Point mutations in a nanobody designed against an archaeal ThiamineS protein

Target, ThiamineS protein from Euryarchaeota (possibly a single domain of it): MQVILPDRSIRVLPPEPVRIEDLVISLGFLPTGVIVTRNGIIVPEDEEAGGDDELRIIQVSHGG

Starting nanobody: QVQLVESGGGLVQAGGSLRLSCAASGFTYDARYMYWYRQAPGKEREWVAAIDSLGGPTRYADSVKGRFTISRDNAKNTVYLQMNSLKPEDTAVYYCNVIEMLDEFTGISYWGQGTQVTVSA

Predicted starting complex, target first:
């Protein structure tokens, strides 16, 4: 499993399924401050990722 | 000024249908990801559906899959939620959420004011 971080660095992680919320926290992000795509598709944080998934973490701030 | 204007909520009998709209305007960049969330009284806000303006599959919470359809009119910057086979459990304030992408890895999240949906038995 690959995770592309907001700084464009890549983390290679074990293929074991993990909740996206837990993954985001483990990488040092707040779940409410990011959105995640899995293989180019938006996924909510309560879903899982694993295997050969490519994840991208997008930092999101709240607009006015 | 970014503005999100939700409409289409109301009172409907179980088994009925409603179509929600969220008209979005005022973005400087790509308003790419659009969501519907809902919040029932005494509950946390929960995700309902998602759409990517550039295409790809729409996504749905399991509780609404097969009954709700999210769609978008890119020319009008408007997202819709068609809600069919409504149940009392769908009673909630429905919120539009839009992500303006500043670049591939950074965005700004905007929320609408909400529209009430009430489904009577």
């Amino acid at each position: 499993m690959q995770v592309i971080l907001p700084d464009r660095s890549i983390r290679v992680l074990p293929p074991e399924p993990v909740r996206i919320e837990d993954l985001v926290i483990s990488l040092g992000f707040l779940p409410t401050g990011v959105i995640v795509t899995r293989n180019g598709i938006i996924v909510p944080e309560d879903e899982e990722a694993g295997g050969d998934d490519e994840l991208r973490i997008i930092q999101v701030s709240h607009g006015g | 000024q970014v503005q999100l204007v939700e409409s289409g909520g109301g009172l409907v009998q179980a088994g009925g249908s409603l179509r929600l709209s969220c008209a979005a305007s005022g973005f400087t960049y790509d308003a790419r990801y659009m969501y519907w969330y809902r919040q029932a009284p005494g509950k946390e806000r929960e995700w309902v559906a998602a759409i990517d303006s550039l295409g790809g599959p729409t996504r749905y919470a399991d509780s609404v899959k097969g009954r709700f359809t999210i769609s978008r009119d890119n020319a009008k910057n408007t997202v819709y939620l068609q809600m069919n086979s409504l149940k009392p459990e769908d009673t909630a304030v429905y919120y539009c959420n839009v992500i303006e992408m500043l670049d591939e890895f950074t965005g700004i999240s905007y929320w609408g004011q909400g529209t009430q949906v009430t489904v009577s038995a």

The site on the target comprised strand residues, including I4, R8, I35, R38 and the stretch from R56 to H62, and loop residues, including P6, I41 to P44, D46, E47 and G63. In the starting model, the nanobody's CDR3 ran alongside target Q59 to G63, joined to it by main-chain hydrogen bonds. CDR1, CDR2 and framework residue W47 covered a nonpolar patch formed by target I35, I41, I42 and P44. Numbering is sequential along each chain and follows no antibody scheme.

All structures and effects on binding described here were computed, not measured. Each mutant was made from, and compared with, the best design up to that point, called the incumbent. Mutations always refer to the nanobody.

1. I108V left predicted affinity essentially unchanged. This CDR3 isoleucine only grazed target V60, S61, H62 and G63, and valine did the same. The methyl group that was removed apparently contributed little, and the starting design remained the incumbent.

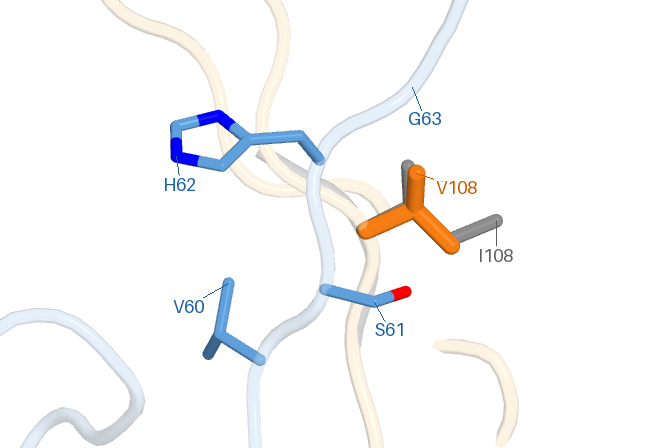
I108V beside target V60, S61, H62 and G63, with the old side chain in gray, the new one in orange and target residues in blue. Throughout, dashed lines are the polar contacts of just the one model drawn; the text goes by what most predictions agree on, which may be fewer bonds.

2. With Y33M, the modelled interaction got weaker. The CDR1 tyrosine had rested against target I35 and I42, whereas the methionine mutant could not be placed reliably on the target. Methionine is hydrophobic, but its flexible chain may be a poor substitute for a flat, rigid ring over these isoleucines.

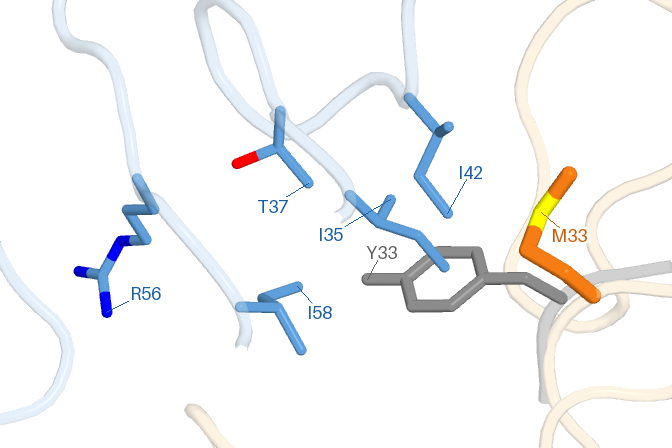
Y33M with target I35, T37, I42, R56 and I58.

3. Y33F was predicted to bind about as well as the incumbent. Phenylalanine kept the contacts with target I35 and I42 and also reached I58, while nanobody Y35 settled against target I35. These additions brought no net gain and tyrosine was retained, but the result suggested that the ring mattered more than its hydroxyl.

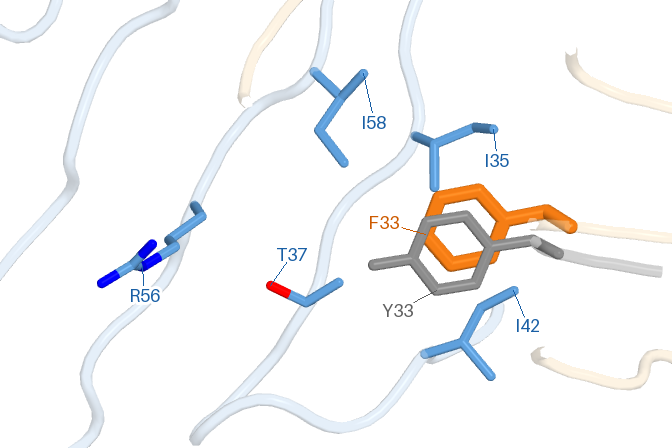
Y33F with target I35, T37, I42, R56 and I58.

4. Predicted affinity fell with R32P. The CDR1 arginine lay near target R56, so removing it might have relieved repulsion between positive charges, yet the mutant had no dependable binding geometry. Proline may have distorted the backbone next to nanobody Y33, outweighing any electrostatic benefit.

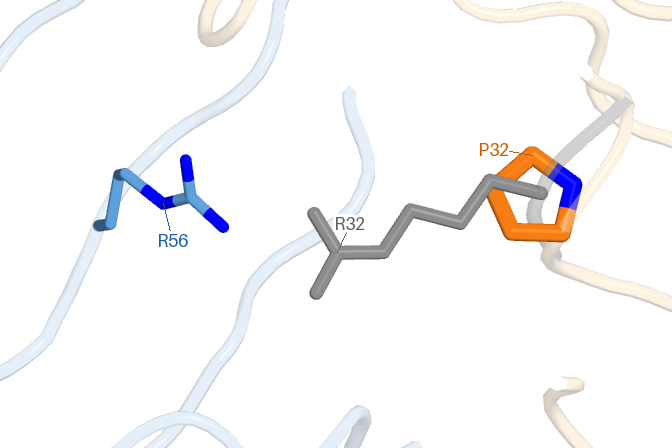
R32P with target R56.

5. Y33W was predicted to bind worse. The tyrosine's contacts with target I35 and I42 gave way to an uncertain arrangement of the complex. Taken with the methionine and phenylalanine mutants, this implied that the patch suited a six-membered ring, and that the larger indole was difficult to accommodate.

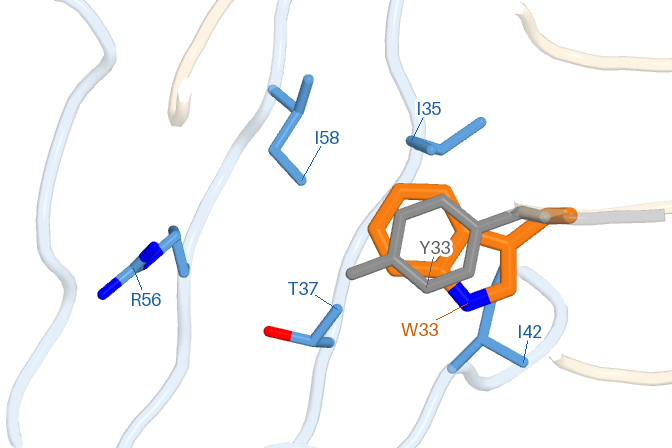
Y33W with target I35, T37, I42, R56 and I58.

6. Y110F made no appreciable difference to the modelled interaction. At the end of CDR3, both rings lay against target G63, where the absence of a side chain lets a flat group approach the backbone. The hydroxyl seemed dispensable, but its removal offered no advantage and was not adopted.

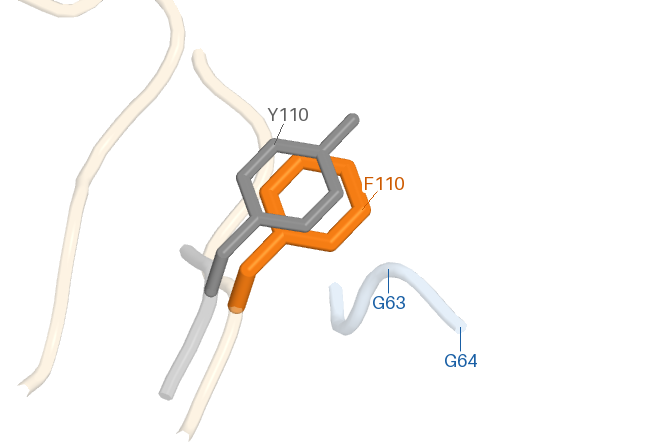
Y110F with target G63 and G64.

7. Predicted affinity held steady with M101L. Methionine and leucine each made nonpolar contact with target I58, suggesting that this CDR3 position could use either a linear or a branched hydrophobic side chain of this size. The incumbent kept its methionine.

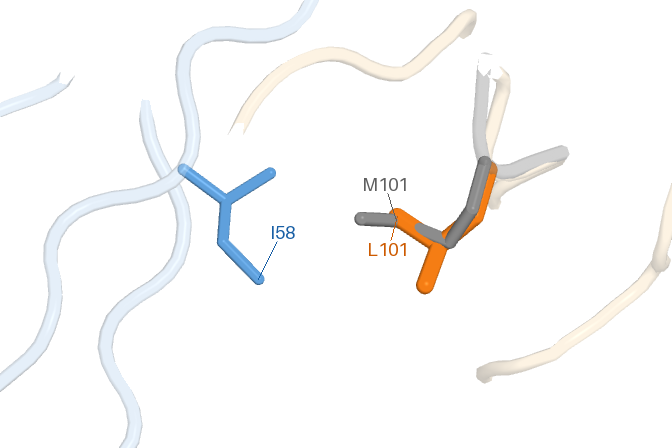
M101L with target I58.

8. G107D made the modelled interaction much weaker. The CDR3 glycine had formed main-chain hydrogen bonds with target Q59 and S61, and no credible complex emerged with aspartate in its place. Where two backbones pair so closely, an added side chain may find no room, and a carboxylate would also be costly to shield from water.

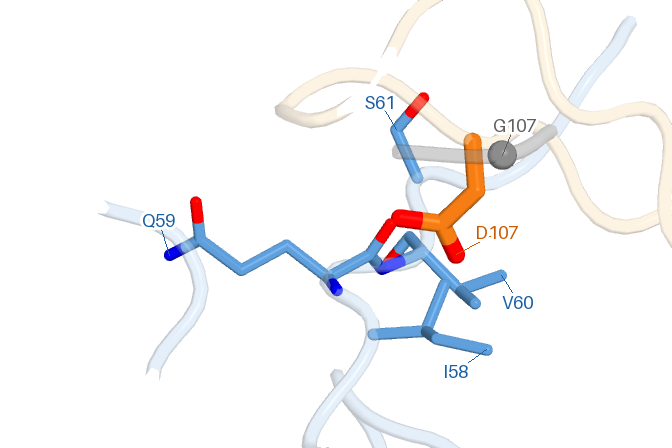
G107D laid onto the earlier design's pose, with target I58, Q59, V60 and S61.

9. T106G lowered predicted affinity. The threonine had only brushed target I58 and Q59, so lost contacts hardly explained the result, and the mutant's placement was uncertain. A second glycine next to nanobody G107 may have made CDR3 too flexible to hold its pairing with the target strand.

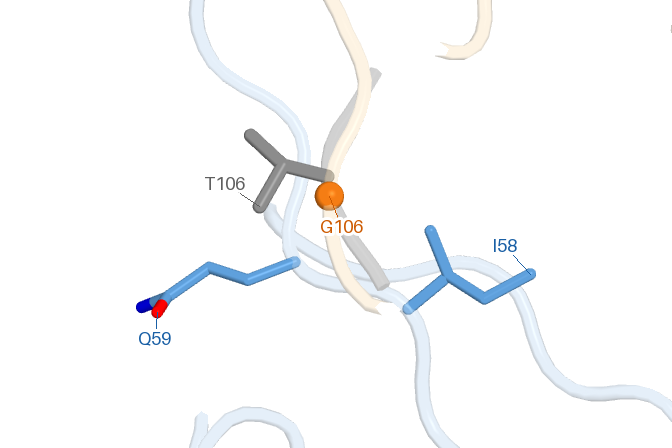
T106G with target I58 and Q59.

10. Y110P was predicted to bind far worse. The ring that had covered target G63 was gone, and the complex could no longer be modelled with confidence. Proline also restricts the backbone, and may have disturbed the hydrogen bonds from neighboring nanobody S109 to target S61 and G63. Phenylalanine, which was tolerated, had preserved both the ring and an ordinary backbone.

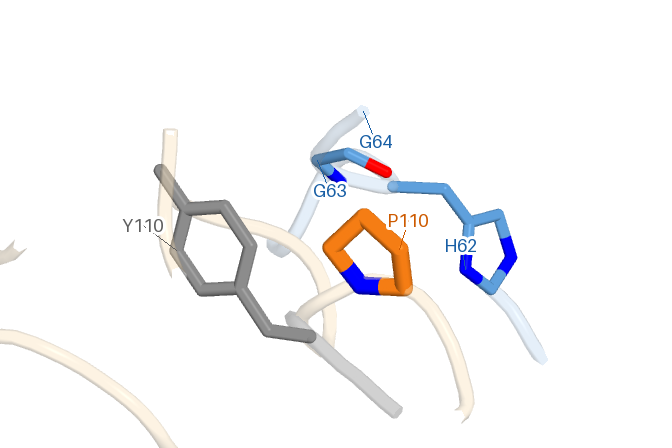
Y110P laid onto the earlier design's pose, with target H62, G63 and G64.

11. Predicted affinity rose with F105L. The CDR3 phenylalanine had sat against target I4, P6, R8 and R56, with a main-chain hydrogen bond to Q59. Leucine gave up the R56 contact but kept the rest, and elsewhere nanobody Y33 met target I58 while nanobody Y35 met target I35. The smaller side chain probably fitted this recess more comfortably, since the same additional contacts had brought no gain in Y33F. This mutant became the incumbent.

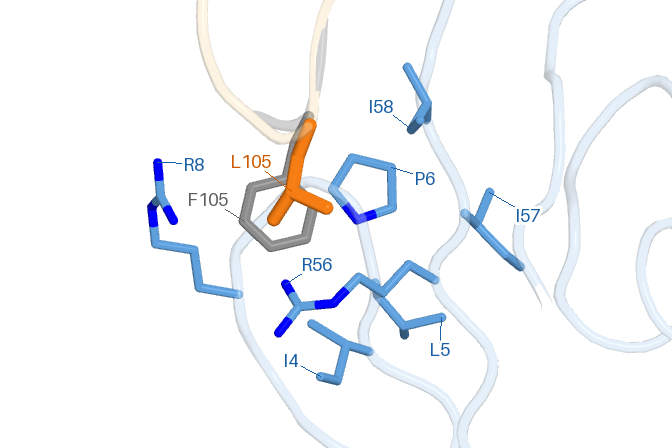
F105L with target I4, L5, P6, R8, R56, I57 and I58.

12. With I99R, predicted affinity fell sharply. The isoleucine, near the start of CDR3, had nestled against target I35 and V60, while the arginine mutant lacked a trustworthy bound position. A long, charged side chain was probably ill suited to these hydrocarbon surfaces, which cannot replace the water it would shed.

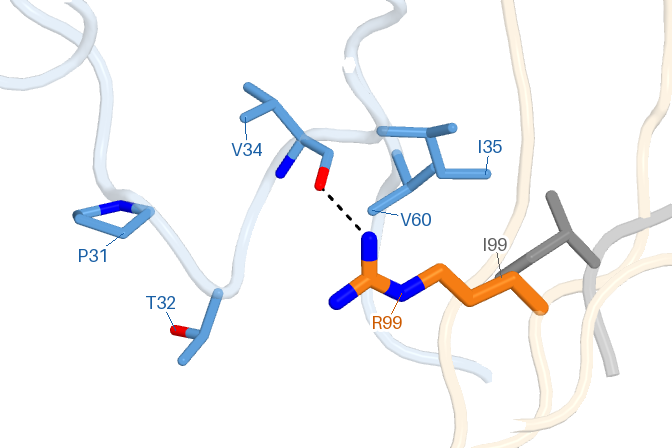
I99R with target P31, T32, V34, I35 and V60.

13. A50I strengthened the modelled interaction. The CDR2 alanine had scarcely reached target I42, whereas isoleucine pressed against both I42 and P44, plausibly filling empty space over the nonpolar patch. Nanobody W47 also gained a hydrogen bond to target D46, although the contacts recently acquired by nanobody Y33 and Y35 were lost. A50I joined F105L in the incumbent.

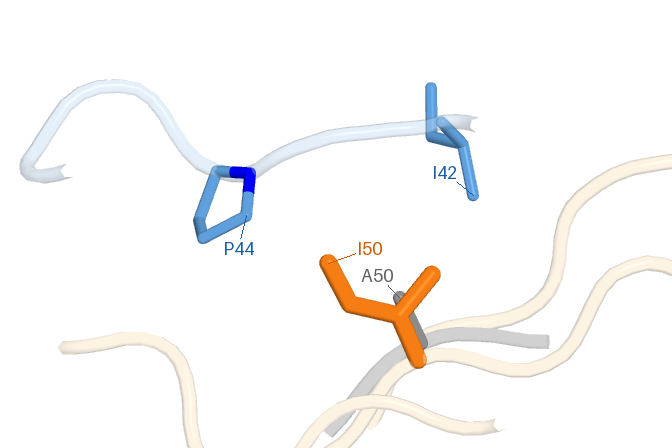
A50I with target I42 and P44.

14. I108V, tested again on the new incumbent, was once more neutral for predicted affinity. Both side chains stayed in marginal contact with target V60 to G63. The changes elsewhere had evidently not made this position sensitive to a methyl group, and isoleucine remained.

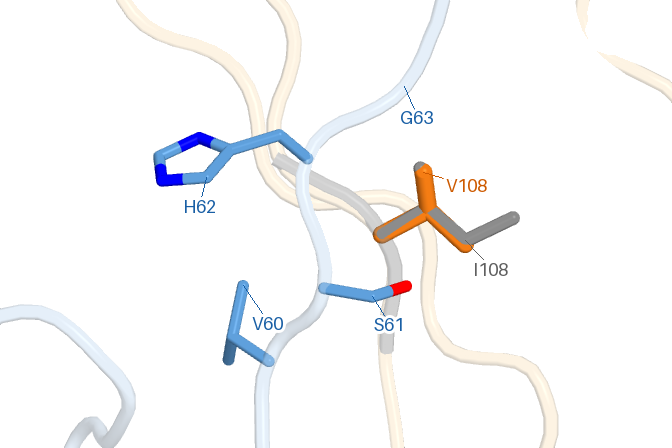
I108V with target V60, S61, H62 and G63.

15. E104P was predicted to bind worse. In the incumbent, this CDR3 glutamate only skirted target R56 and I58, as did proline, so direct contacts did not account for the decline. The loss of a negative charge near target R56, or a backbone constraint next to nanobody L105, could have been responsible.

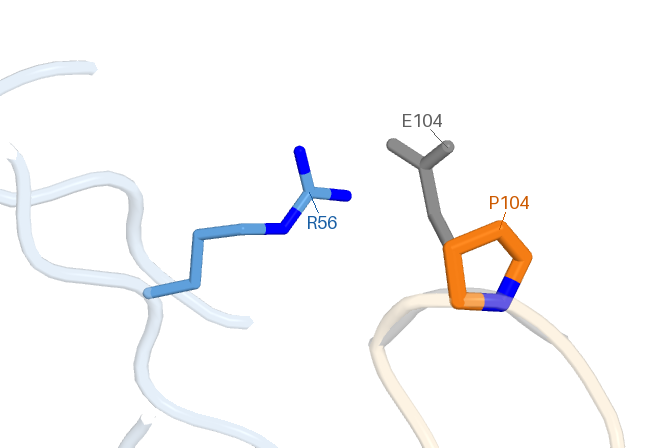
E104P with target R56.

16. T106S left the modelled interaction much as it was. Serine, like threonine, made only glancing contact with target I58 and Q59. Its tolerance fitted the idea that glycine had suffered from excess flexibility, with even a small side chain sufficing to steady the loop. The mutation was not kept.

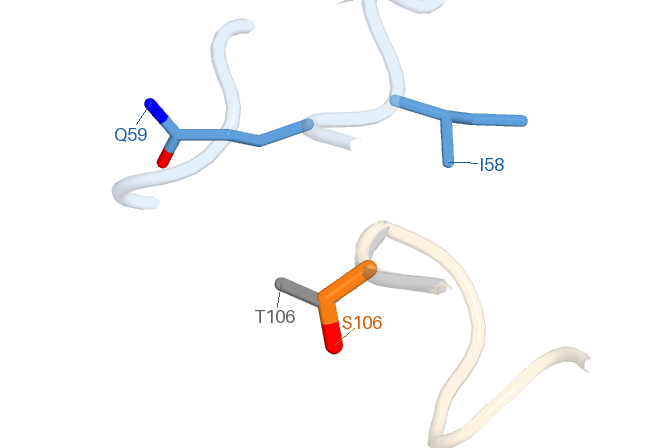
T106S with target I58 and Q59.

17. T106H raised predicted affinity. In place of threonine's slight contact with target I58 and Q59, histidine formed a hydrogen bond to the backbone of target P6. Its longer polar side chain apparently reached a partner that threonine, serine and glycine could not. The mutation was carried forward with F105L and A50I.

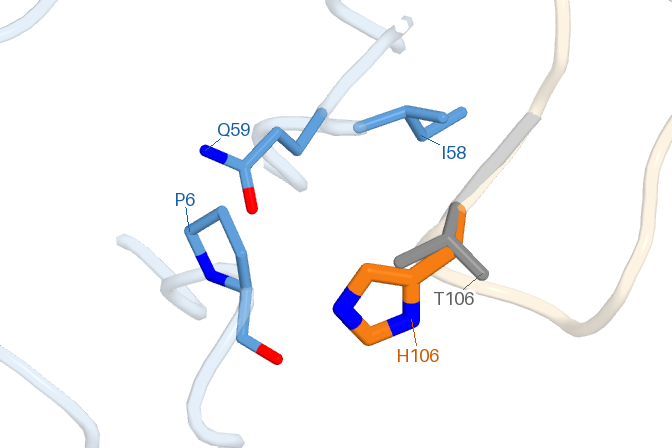
T106H with target P6, I58 and Q59.

18. Y35F was predicted to bind no better and no worse. The CDR1 tyrosine lay at the fringe of target I35 and I42, and phenylalanine made fuller contact with I42. That closer fit brought no evident benefit, and the incumbent stood.

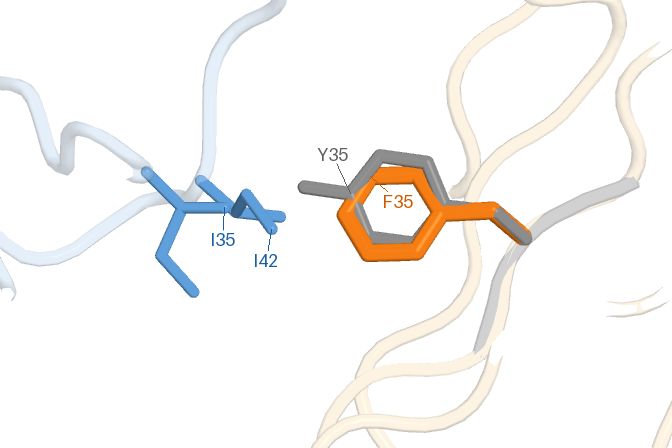
Y35F with target I35 and I42.

The best design overall was A50I/F105L/T106H, which was predicted to bind far better than the starting nanobody and had a confidently modelled interface.

Final nanobody: QVQLVESGGGLVQAGGSLRLSCAASGFTYDARYMYWYRQAPGKEREWVAIIDSLGGPTRYADSVKGRFTISRDNAKNTVYLQMNSLKPEDTAVYYCNVIEMLDELHGISYWGQGTQVTVSA

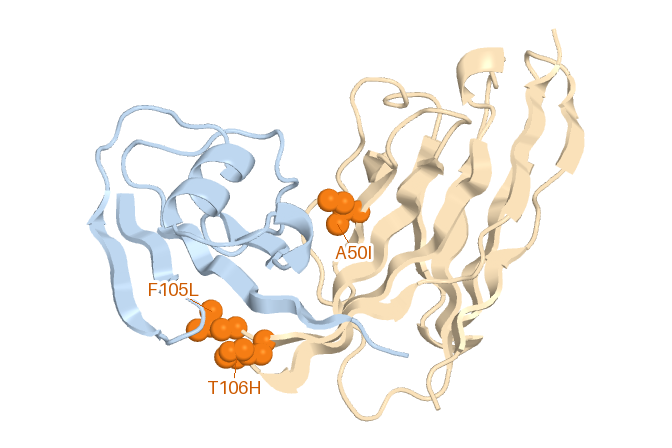
The whole final complex, with the target in pale blue, the nanobody in pale orange and the side chains that differ from the start as orange spheres.

For this target, the predictions favored a CDR3 whose main chain paired with target Q59, S61 and G63 through nanobody positions 105, 107 and 109, with glycine retained at 107. They preferred leucine to phenylalanine at 105, against target I4, P6 and R8, and histidine at 106 to reach the backbone of target P6. The target's nonpolar surface was best met by tyrosine or phenylalanine at 33, isoleucine at 50 and 99, and methionine or leucine at 101. Either tyrosine or phenylalanine served at 110, over target G63.

In the final model, nanobody D103, E104 and R59 formed salt bridges with target R8, R56 and E47, respectively, although R59 also lay near the positive target R38. Nanobody W47 contacted target P44 and D46, and nanobody P57 contacted target I41. Of these nanobody residues only E104 was varied, so their individual importance remained uncertain. Conservative changes at 35 and 108 mattered little. The predictions argued most strongly against arginine at 99, aspartate at 107 and proline at 110, and also against proline at 32 or 104, glycine at 106, and methionine or tryptophan at 33.